How does an antibody grip a helical surface on which arginines and lysines crowd around small hydrophobic patches? These side chains are charged at the tip and greasy along the stem, so a binder must manage both properties at once. That was the problem posed by small ribosomal subunit protein bS20 from Acidobacteriota. All the structures and binding outcomes here came from prediction, and none from measurement.

The target sequence was: MANHKSAAKKAKQDIARRARNRAGKSRLRTELKKIRKLIQEGSSEAVTKLPAMYSLIDRSAKKGFIHQNAADRLKARLASHMPAAQ

The starting antibody Fv, numbered sequentially along each chain, was: VH: EVQLVQSGAEVKEPGSSVKVSCKASGGSFSEDAFSWVRQAPGQGLEWMGVIDLLIGDENYAQKFQGRVTITADESTTTVYMELSSLRSDDTALYYCARRAERRVRPGHLLMNLDPWGQGTLVTVSS VL: AIRMTQSPSSLSASVGDRVTITCRASQSVYSHLNWYQQKPGKAPKVLIYGASNLQSGVPSRFSGSGSGTDFTLTISRLQPEDFATYYCQQGFLFISSFGGGTKVEIK

Modelled complex:
């Protein structure tokens, strides 16, 4: 009986954590779509926005929205599509 | 090594929908991306779209936008492609394929389609 | 959408011939260009990725070159098992497309 209240508290915390993680992933997807569109259009703005995009990816991994390995792969994908990488 | 096994052939009426499955084994499903490619009889390959499970994102060729939906079920490691409002020119062999990433040097990833499923024949009767 | 124009649509060649297939993109895809081989009744298989990188297990008589909009697949000494249809595919970003294909037939 001693852990009944702590089991309920953990379940509620788990629901809130999953919601924050979904919101964080959703924002990351939105920003990735924006920079990918700029790259596809050949816009030099993509290069300008790359440092900010890397920062968002790194923060997303630090907050646990994505795994560090996923963050590394996403950054490598973006770098591979930049004109300087070609 | 990844293997892709697709559902069996289907015969459909015009105006209906078809949902083809692609079961993946031997890889890290939740980190992979999967494309659908079709081939009409005697014709070339036509890219339809992709689902990227690493970030939970889908992209479709403009020709199929609004008619195609690609989904996944992580518990069964299965990818689905649903094509709606079928017409006779949708008769084709439908392939799923994994988008492989190749690191050729630090910071340089190249992507291709490897492996491919065996194909699913969808026939839309006239 | 990036349109891929592949030529020729077909060719006839003899064993031992040098075969060249070209692919042109409607805009730069940098080096994000792949080559596939397909035999009747089989799924395609990758030969070349990223314009010039040979896939593991593919014979060295296959080579790829080009960047930007113009790409070439070369078979230096055609073998009996090379009679097939070949496709280029641009893999730039997240929207892809294939060329129309080149059928290589025995002369």
């Amino acid at each position: 009986m001693a852990n009944h209240k702590s089991a309920a508290k953990k379940a509620k915390q788990d629901i809130a954590r999953r919601a924050r993680n979904r919101a964080g992933k959703s924002r990351l997807r939105t920003e990735l779509k924006k920079i990918r569109k700029l790259i596809q259009e050949g816009s030099s703005e993509a290069v300008t926005k790359l440092p900010a995009m890397y920062s968002l990816i790194d923060r997303s991994a630090k907050k646990g929205f994505i795994h560090q390995n996923a963050a590394d792969r996403l950054k490598a994908r973006l770098a591979s599509h930049m004109p300087a990488a070609q | 090594e990844v293997q892709l096994v697709q559902s069996g052939a289907e015969v459909k009426e015009p105006g209906s929908s078809v949902k083809v499955s692609c079961k993946a084994s031997g890889g890290s499903f939740s980190e992979d991306a999967f494309s659908w490619v079709r081939q009409a009889p005697g014709q070339g390959l036509e890219w339809m779209g992709v689902i990227d499970l690493l970030i939970g994102d889908e992209n479709y060729a403009q020709k199929f936008q609004g008619r195609v939906t690609i989904t996944a079920d992580e518990s069964t490691t299965t990818v689905y492609m649903e094509l709606s409002s079928l017409r006779s020119d949708d008769t084709a062999l439908y392939y799923c394929a994994r988008r492989a990433e190749r690191r050729v040097r630090p910071g340089h990833l190249l992507m291709n389609l490897d492996p491919w499923g065996q194909g699913t024949l969808v026939t839309v009767s006239s | 959408a990036i349109r891929m124009t592949q030529s020729p649509s077909s060719l006839s060649a003899s064993v031992g011939d040098r075969v060249t297939i070209t692919c042109r993109a409607s805009q730069s895809v940098y080096s994000h260009l792949n080559w596939y081989q397909q035999k009747p009744g089989k799924a395609p298989k990758v030969l070349i990725y990223g314009a010039s990188n040979l896939q593991s297990g593919v014979p060295s008589r296959f080579s790829g070159s080009g960047s930007g909009t113009d790409f070439t697949l070369t078979i230096s000494r055609l073998q009996p098992e090379d009679f097939a249809t070949y496709y280029c595919q641009q893999g730039f970003l997240f929207i892809s497309s294939f060329g129309g294909g080149t059928k290589v037939e025995i002369k």

In the starting model, heavy-chain Glu31, Asp52, Asp57 and Glu101 paired with the target's Lys33, Arg36, Arg73 and Arg77, while light-chain CDR-L3 rested against its Arg36, Ile39, Gln40 and His81. A script chose the substitutions, and each variant was built on and compared with the best design so far, which I will call the template.

Computationally, the variant carrying heavy-chain Asp52Ser and Leu54Phe with light-chain Phe92Tyr bound far less favorably than the template. Asp52 had formed a salt bridge with the target's Arg77, Leu54 had lain against Ala70 and Arg73, and Phe92 against Ile39 and His81. Serine removed a charge, and the other substitutions added bulk. No reliable pose emerged, so the contacts could not show which mattered, and the template stayed.

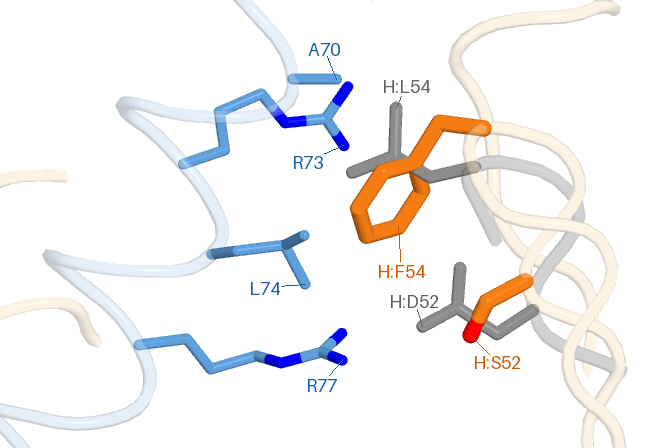
Heavy-chain Leu54Phe and Asp52Ser near the target's Ala70, Arg73, Leu74 and Arg77, with old side chains gray, new ones orange and target residues blue. Only one of the repeated predictions is pictured each time, with dashes for its possible hydrogen bonds; the description keeps to bonds found in a majority of the models.

When heavy-chain His108Tyr and light-chain Phe94Ile were introduced, predicted binding improved. In CDR-H3, the histidine had touched the target's Ala85, whereas the tyrosine lay against Gln86. In CDR-L3, the isoleucine kept the phenylalanine's contact with Arg36 and also reached His81, while nearby Phe92 gained a backbone hydrogen bond to His81. A compact, branched side chain may have let this loop settle better, although some contacts were lost and neither substitution was tested alone. Both entered the template.

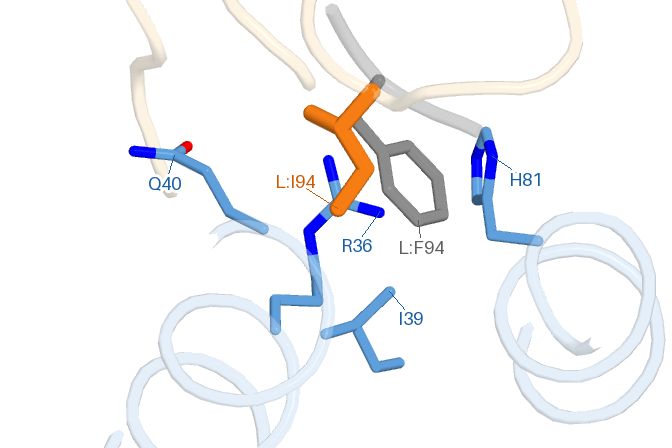
Light-chain Phe94Ile beside the target's Arg36, Ile39, Gln40 and His81, with the old binder laid onto the new pose.

The modelled interaction suffered badly in the variant combining light-chain Tyr30Phe, Gly91Arg and Phe92Val. Tyr30 had covered the target's Pro83 and Gln86, Gly91 had only grazed His81, and Phe92 had lain across His81, Met82 and Gln86. Valine would offer much less surface than that ring, but with no trustworthy pose this remained a guess. None was kept.

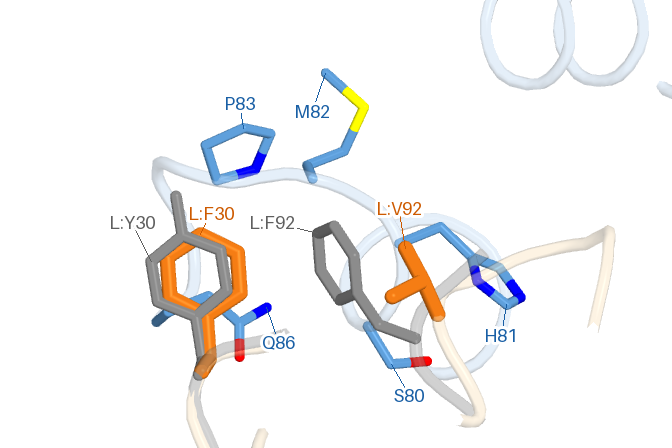
Light-chain Phe92Val and Tyr30Phe near the target's His81, Met82, Pro83 and Gln86, with the variant laid onto the earlier design's pose.

Per the model, heavy-chain Glu31Leu with Met111Pro probably left recognition of the target intact. Leucine gave up the glutamate's salt bridge to Arg73 but kept a backbone hydrogen bond to it, and proline lost the methionine's contact with Arg77. Meanwhile, heavy-chain Ile55 regained a backbone hydrogen bond to Arg29 and Leu109 met Arg73, perhaps compensating. The template was unchanged.

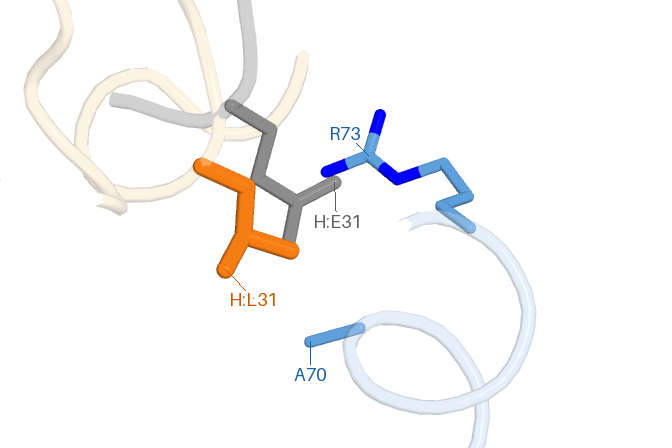
Heavy-chain Glu31Leu beside the target's Ala70 and Arg73.

In the calculations, heavy-chain Arg99Leu with light-chain Leu93Trp bound comparably to the template. Leucine removed a positive charge that had sat near the target's Arg36 and Arg77. Tryptophan spread over Arg36, Ile39, Leu78 and His81, where Leu93 had only brushed His81. Yet light-chain Ile94 lost its contact with Arg36, and Phe92 its hydrogen bond to His81. The large ring may simply have taken over its neighbors' work, and the pair was set aside.

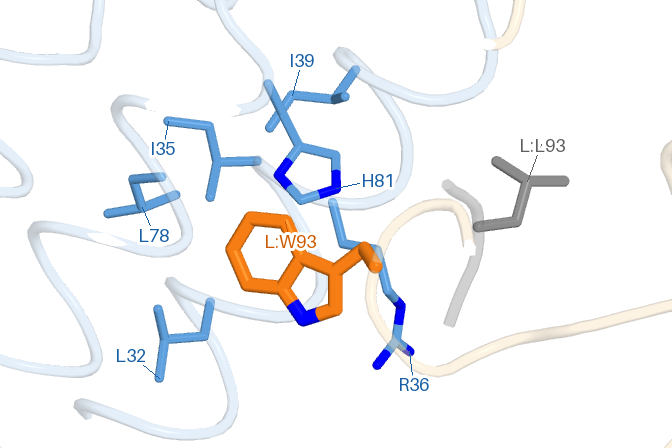
Light-chain Leu93Trp among the target's Arg36, Ile39, Leu78 and His81, with the old binder laid onto the new pose.

With heavy-chain Gly107Phe introduced on its own, computed binding improved. The glycine, in CDR-H3, had hovered near the target's Ala76, Ala79 and Ser80 with no side chain to offer. Phenylalanine reached Lys75, probably laying its ring along the lysine's hydrocarbon stem. That would bury nonpolar surface while leaving the charged tip in water. Phe107 joined the template.

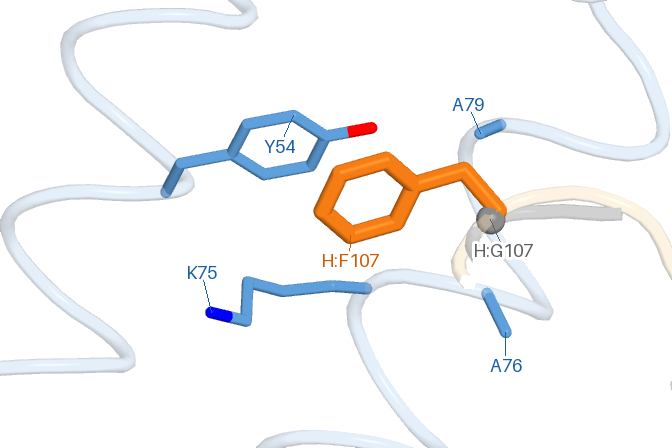
Heavy-chain Gly107Phe near the target's Tyr54, Lys75, Ala76 and Ala79.

The predicted interaction was essentially unaffected by heavy-chain Arg102Lys. Neither side chain at this CDR-H3 position made lasting contact with the target, and the charge was conserved. The template kept its arginine.

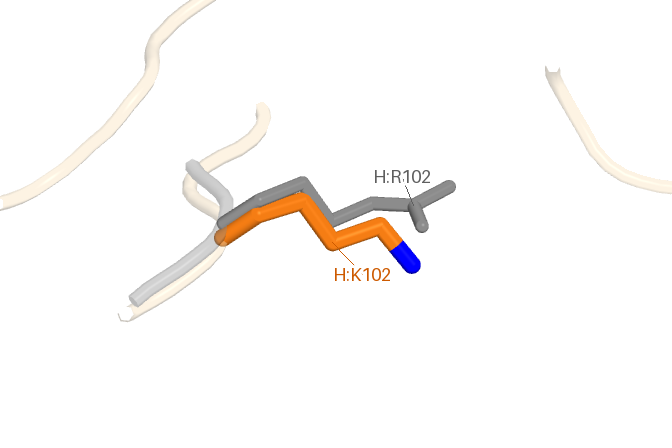
Heavy-chain Arg102Lys, with no target residue close enough to be drawn.

According to the model, heavy-chain Asn59Phe and Tyr108Arg with light-chain Ile94Gly probably impaired recognition severely. Phe59 gained a contact with the target's Arg36, which the asparagine had hardly reached. However, Arg108 abandoned Gln86 and only skimmed Ser80, while Gly94 lost the isoleucine's hold on Arg36, Ile39, Gln40 and His81. Emptying that patch and adding positive charge against a basic target were both plausible causes. All three were discarded.

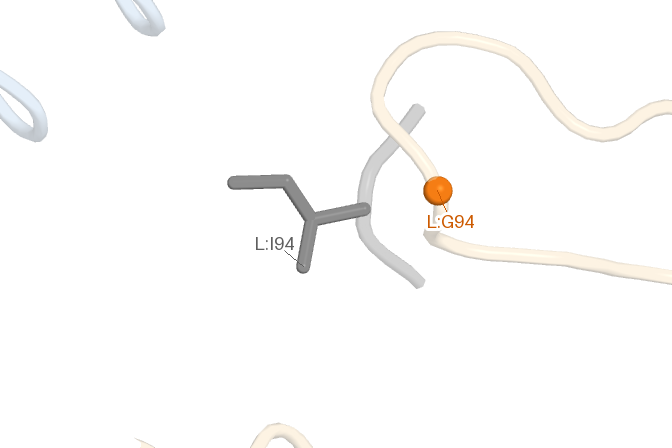
Light-chain Ile94Gly, with the old binder laid onto the new pose and no target residue close enough to be drawn.

Computationally, light-chain Ser31Asn bound less favorably than the template. The serine, in CDR-L1, had made no stable contact, and the asparagine just brushed the target's Gln86. Light-chain Ile94 also lost its contact with Gln40, but such small shifts did not clearly explain the decline. Serine stayed.

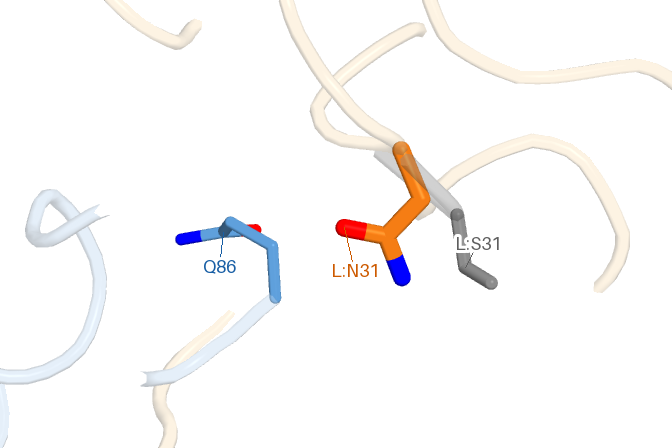
Light-chain Ser31Asn near the target's Gln86.

When heavy-chain Ser28Thr was introduced, predicted binding held steady. This CDR-H1 position engaged the target neither before nor after, so the extra methyl group apparently had nothing to meet. It was not retained.

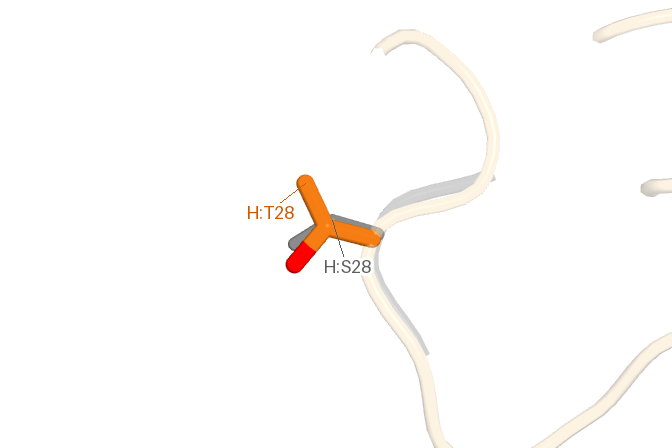
Heavy-chain Ser28Thr, with no target residue close enough to be drawn.

The modelled interaction with the variant carrying heavy-chain Asn112Phe and light-chain Gly91Arg was about unchanged. Position 112 stayed clear of the target, and Arg91, like the glycine, only grazed His81. Heavy-chain Tyr108 gained contacts with Ser80 and Ala85 as others faded. The template stood, but arginine at 91 was evidently tolerable here, which pointed toward its companions in the earlier light-chain triple substitution.

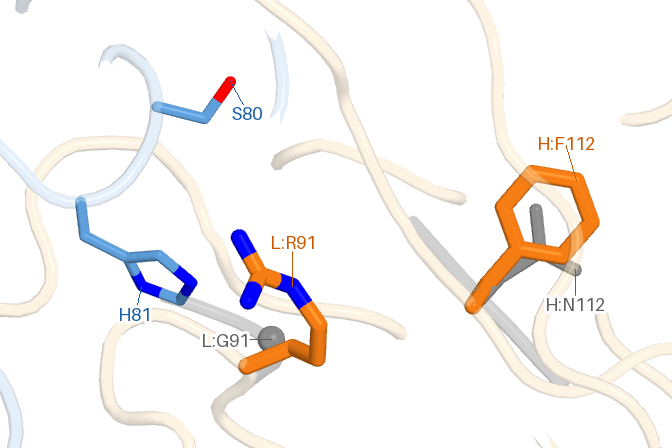
Light-chain Gly91Arg and heavy-chain Asn112Phe, with the target's Ser80 and His81.

Per the model, heavy-chain Arg102Lys and Met111Glu with light-chain Gly91Arg probably enhanced recognition. Lys102 remained away from the target, and Arg91 stayed marginal. Met111 had leaned on the target's Arg77 and His81, and the glutamate kept the Arg77 contact while adding a salt bridge to it. Heavy-chain Leu54 and Ile55 gained backbone hydrogen bonds to Arg29, although Asp52 lost its salt bridges to Arg36 and Arg77.

Glutamate suited an arginine partner, offering both a short hydrocarbon stem and an opposite charge. Since the other substitutions had each appeared in neutral variants, it was the likeliest contributor, but it was never isolated. All three entered the template.

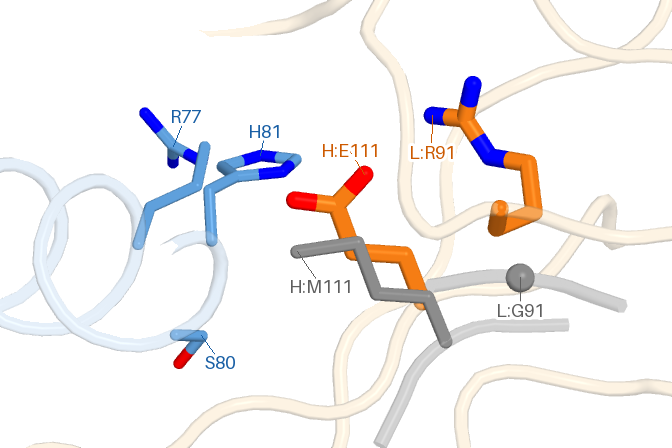
Heavy-chain Met111Glu and light-chain Gly91Arg near the target's Arg77, Ser80 and His81.

In the calculations, heavy-chain Ser28Thr with Asn112Phe bound comparably to the template. Neither position held any contact with the target, before or after substitution, in keeping with their earlier behavior. Neither was adopted.

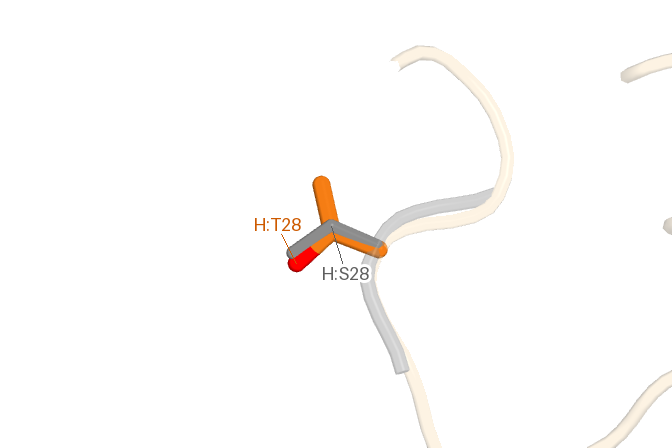
Heavy-chain Ser28Thr, with no target residue near enough to appear.

When heavy-chain Leu54Phe and Asp57Leu were introduced into CDR-H2, predicted binding declined sharply. Phe54 kept the backbone hydrogen bond to the target's Arg29 and added contacts with Ile66, Ala70 and Leu74. Leu57 touched Lys33 and Arg36 but could not reproduce the aspartate's salt bridge to Arg36. Although Asp52 picked up that arginine, heavy-chain Leu53 lost its backbone hydrogen bond to Arg29. The missing charge may have been costly, or the ring may have displaced the loop, as both variants containing Phe54 fared poorly. The template stayed.

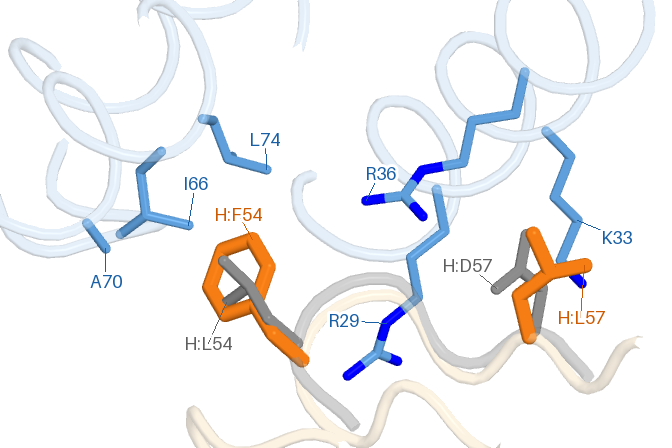
Heavy-chain Leu54Phe and Asp57Leu among the target's Arg29, Lys33, Arg36, Ile66, Ala70 and Leu74.

The computed interaction was largely unaffected when light-chain Ser31Asn was tried on this newer template. Asparagine again just reached the target's Gln86, where serine had made no contact, and heavy-chain Asp52 regained a salt bridge to Arg36. The earlier penalty thus seemed to depend on context, but neither setting showed a benefit, and serine remained.

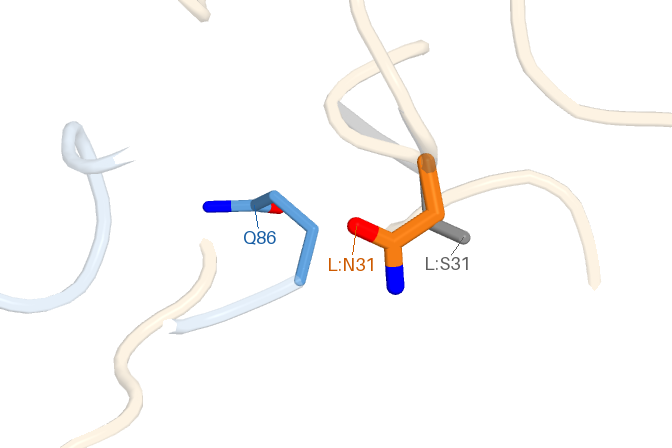
Light-chain Ser31Asn beside the target's Gln86.

The best design overall therefore carried heavy-chain Arg102Lys, Gly107Phe, His108Tyr and Met111Glu with light-chain Gly91Arg and Phe94Ile. It was predicted to bind far better than the starting antibody, with a confidently modelled interface.

Its sequence was: VH: EVQLVQSGAEVKEPGSSVKVSCKASGGSFSEDAFSWVRQAPGQGLEWMGVIDLLIGDENYAQKFQGRVTITADESTTTVYMELSSLRSDDTALYYCARRAEKRVRPFYLLENLDPWGQGTLVTVSS VL: AIRMTQSPSSLSASVGDRVTITCRASQSVYSHLNWYQQKPGKAPKVLIYGASNLQSGVPSRFSGSGSGTDFTLTISRLQPEDFATYYCQQRFLIISSFGGGTKVEIK

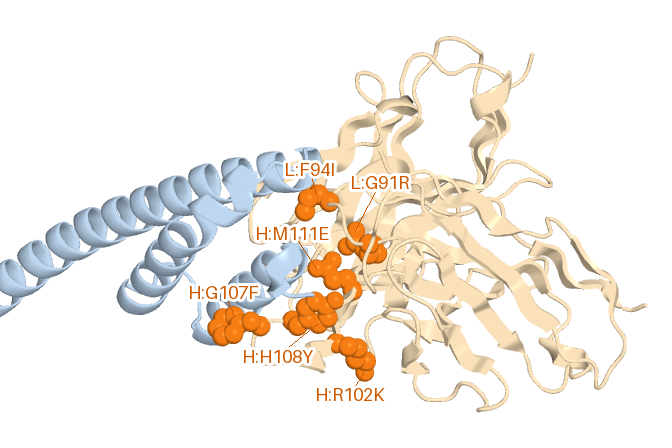
The whole final complex, with the target pale blue, the binder pale orange and side chains that differ from the start as orange spheres.

So what did this target want? The predictions favored acidic side chains facing its arginines: heavy-chain Asp57 at Arg36, Glu101 at Arg73 and Arg77, and Glu111 at Arg77. Heavy-chain Glu31 also paired with Arg73 but appeared replaceable. The backbone of heavy-chain positions 53 to 55 hydrogen-bonded to Arg29, with aliphatic Ile55 covering Leu32 and Leu74.

Around these, the predictions favored well-placed nonpolar surface. The clearest case was heavy-chain Phe107, which ended up against the target's Tyr54 and Lys75. Heavy-chain Tyr108 and light-chain Tyr30 covered the end of the target around Gln86, and heavy-chain Leu109 lay along Arg73, Ala76 and Arg77. Light-chain Phe92 met His81, while branched Ile94 filled the patch formed by Arg36, Ile39, Gln40 and His81.

With the caution that these substitutions came in groups, the predictions argued against removing the acids at heavy-chain 52 and 57, placing phenylalanine at heavy-chain 54 or arginine at 108, and cutting light-chain 92 or 94 down to valine or glycine, respectively. Substitutions away from the interface offered little on their own, and extra contacts alone did not ensure better predicted binding.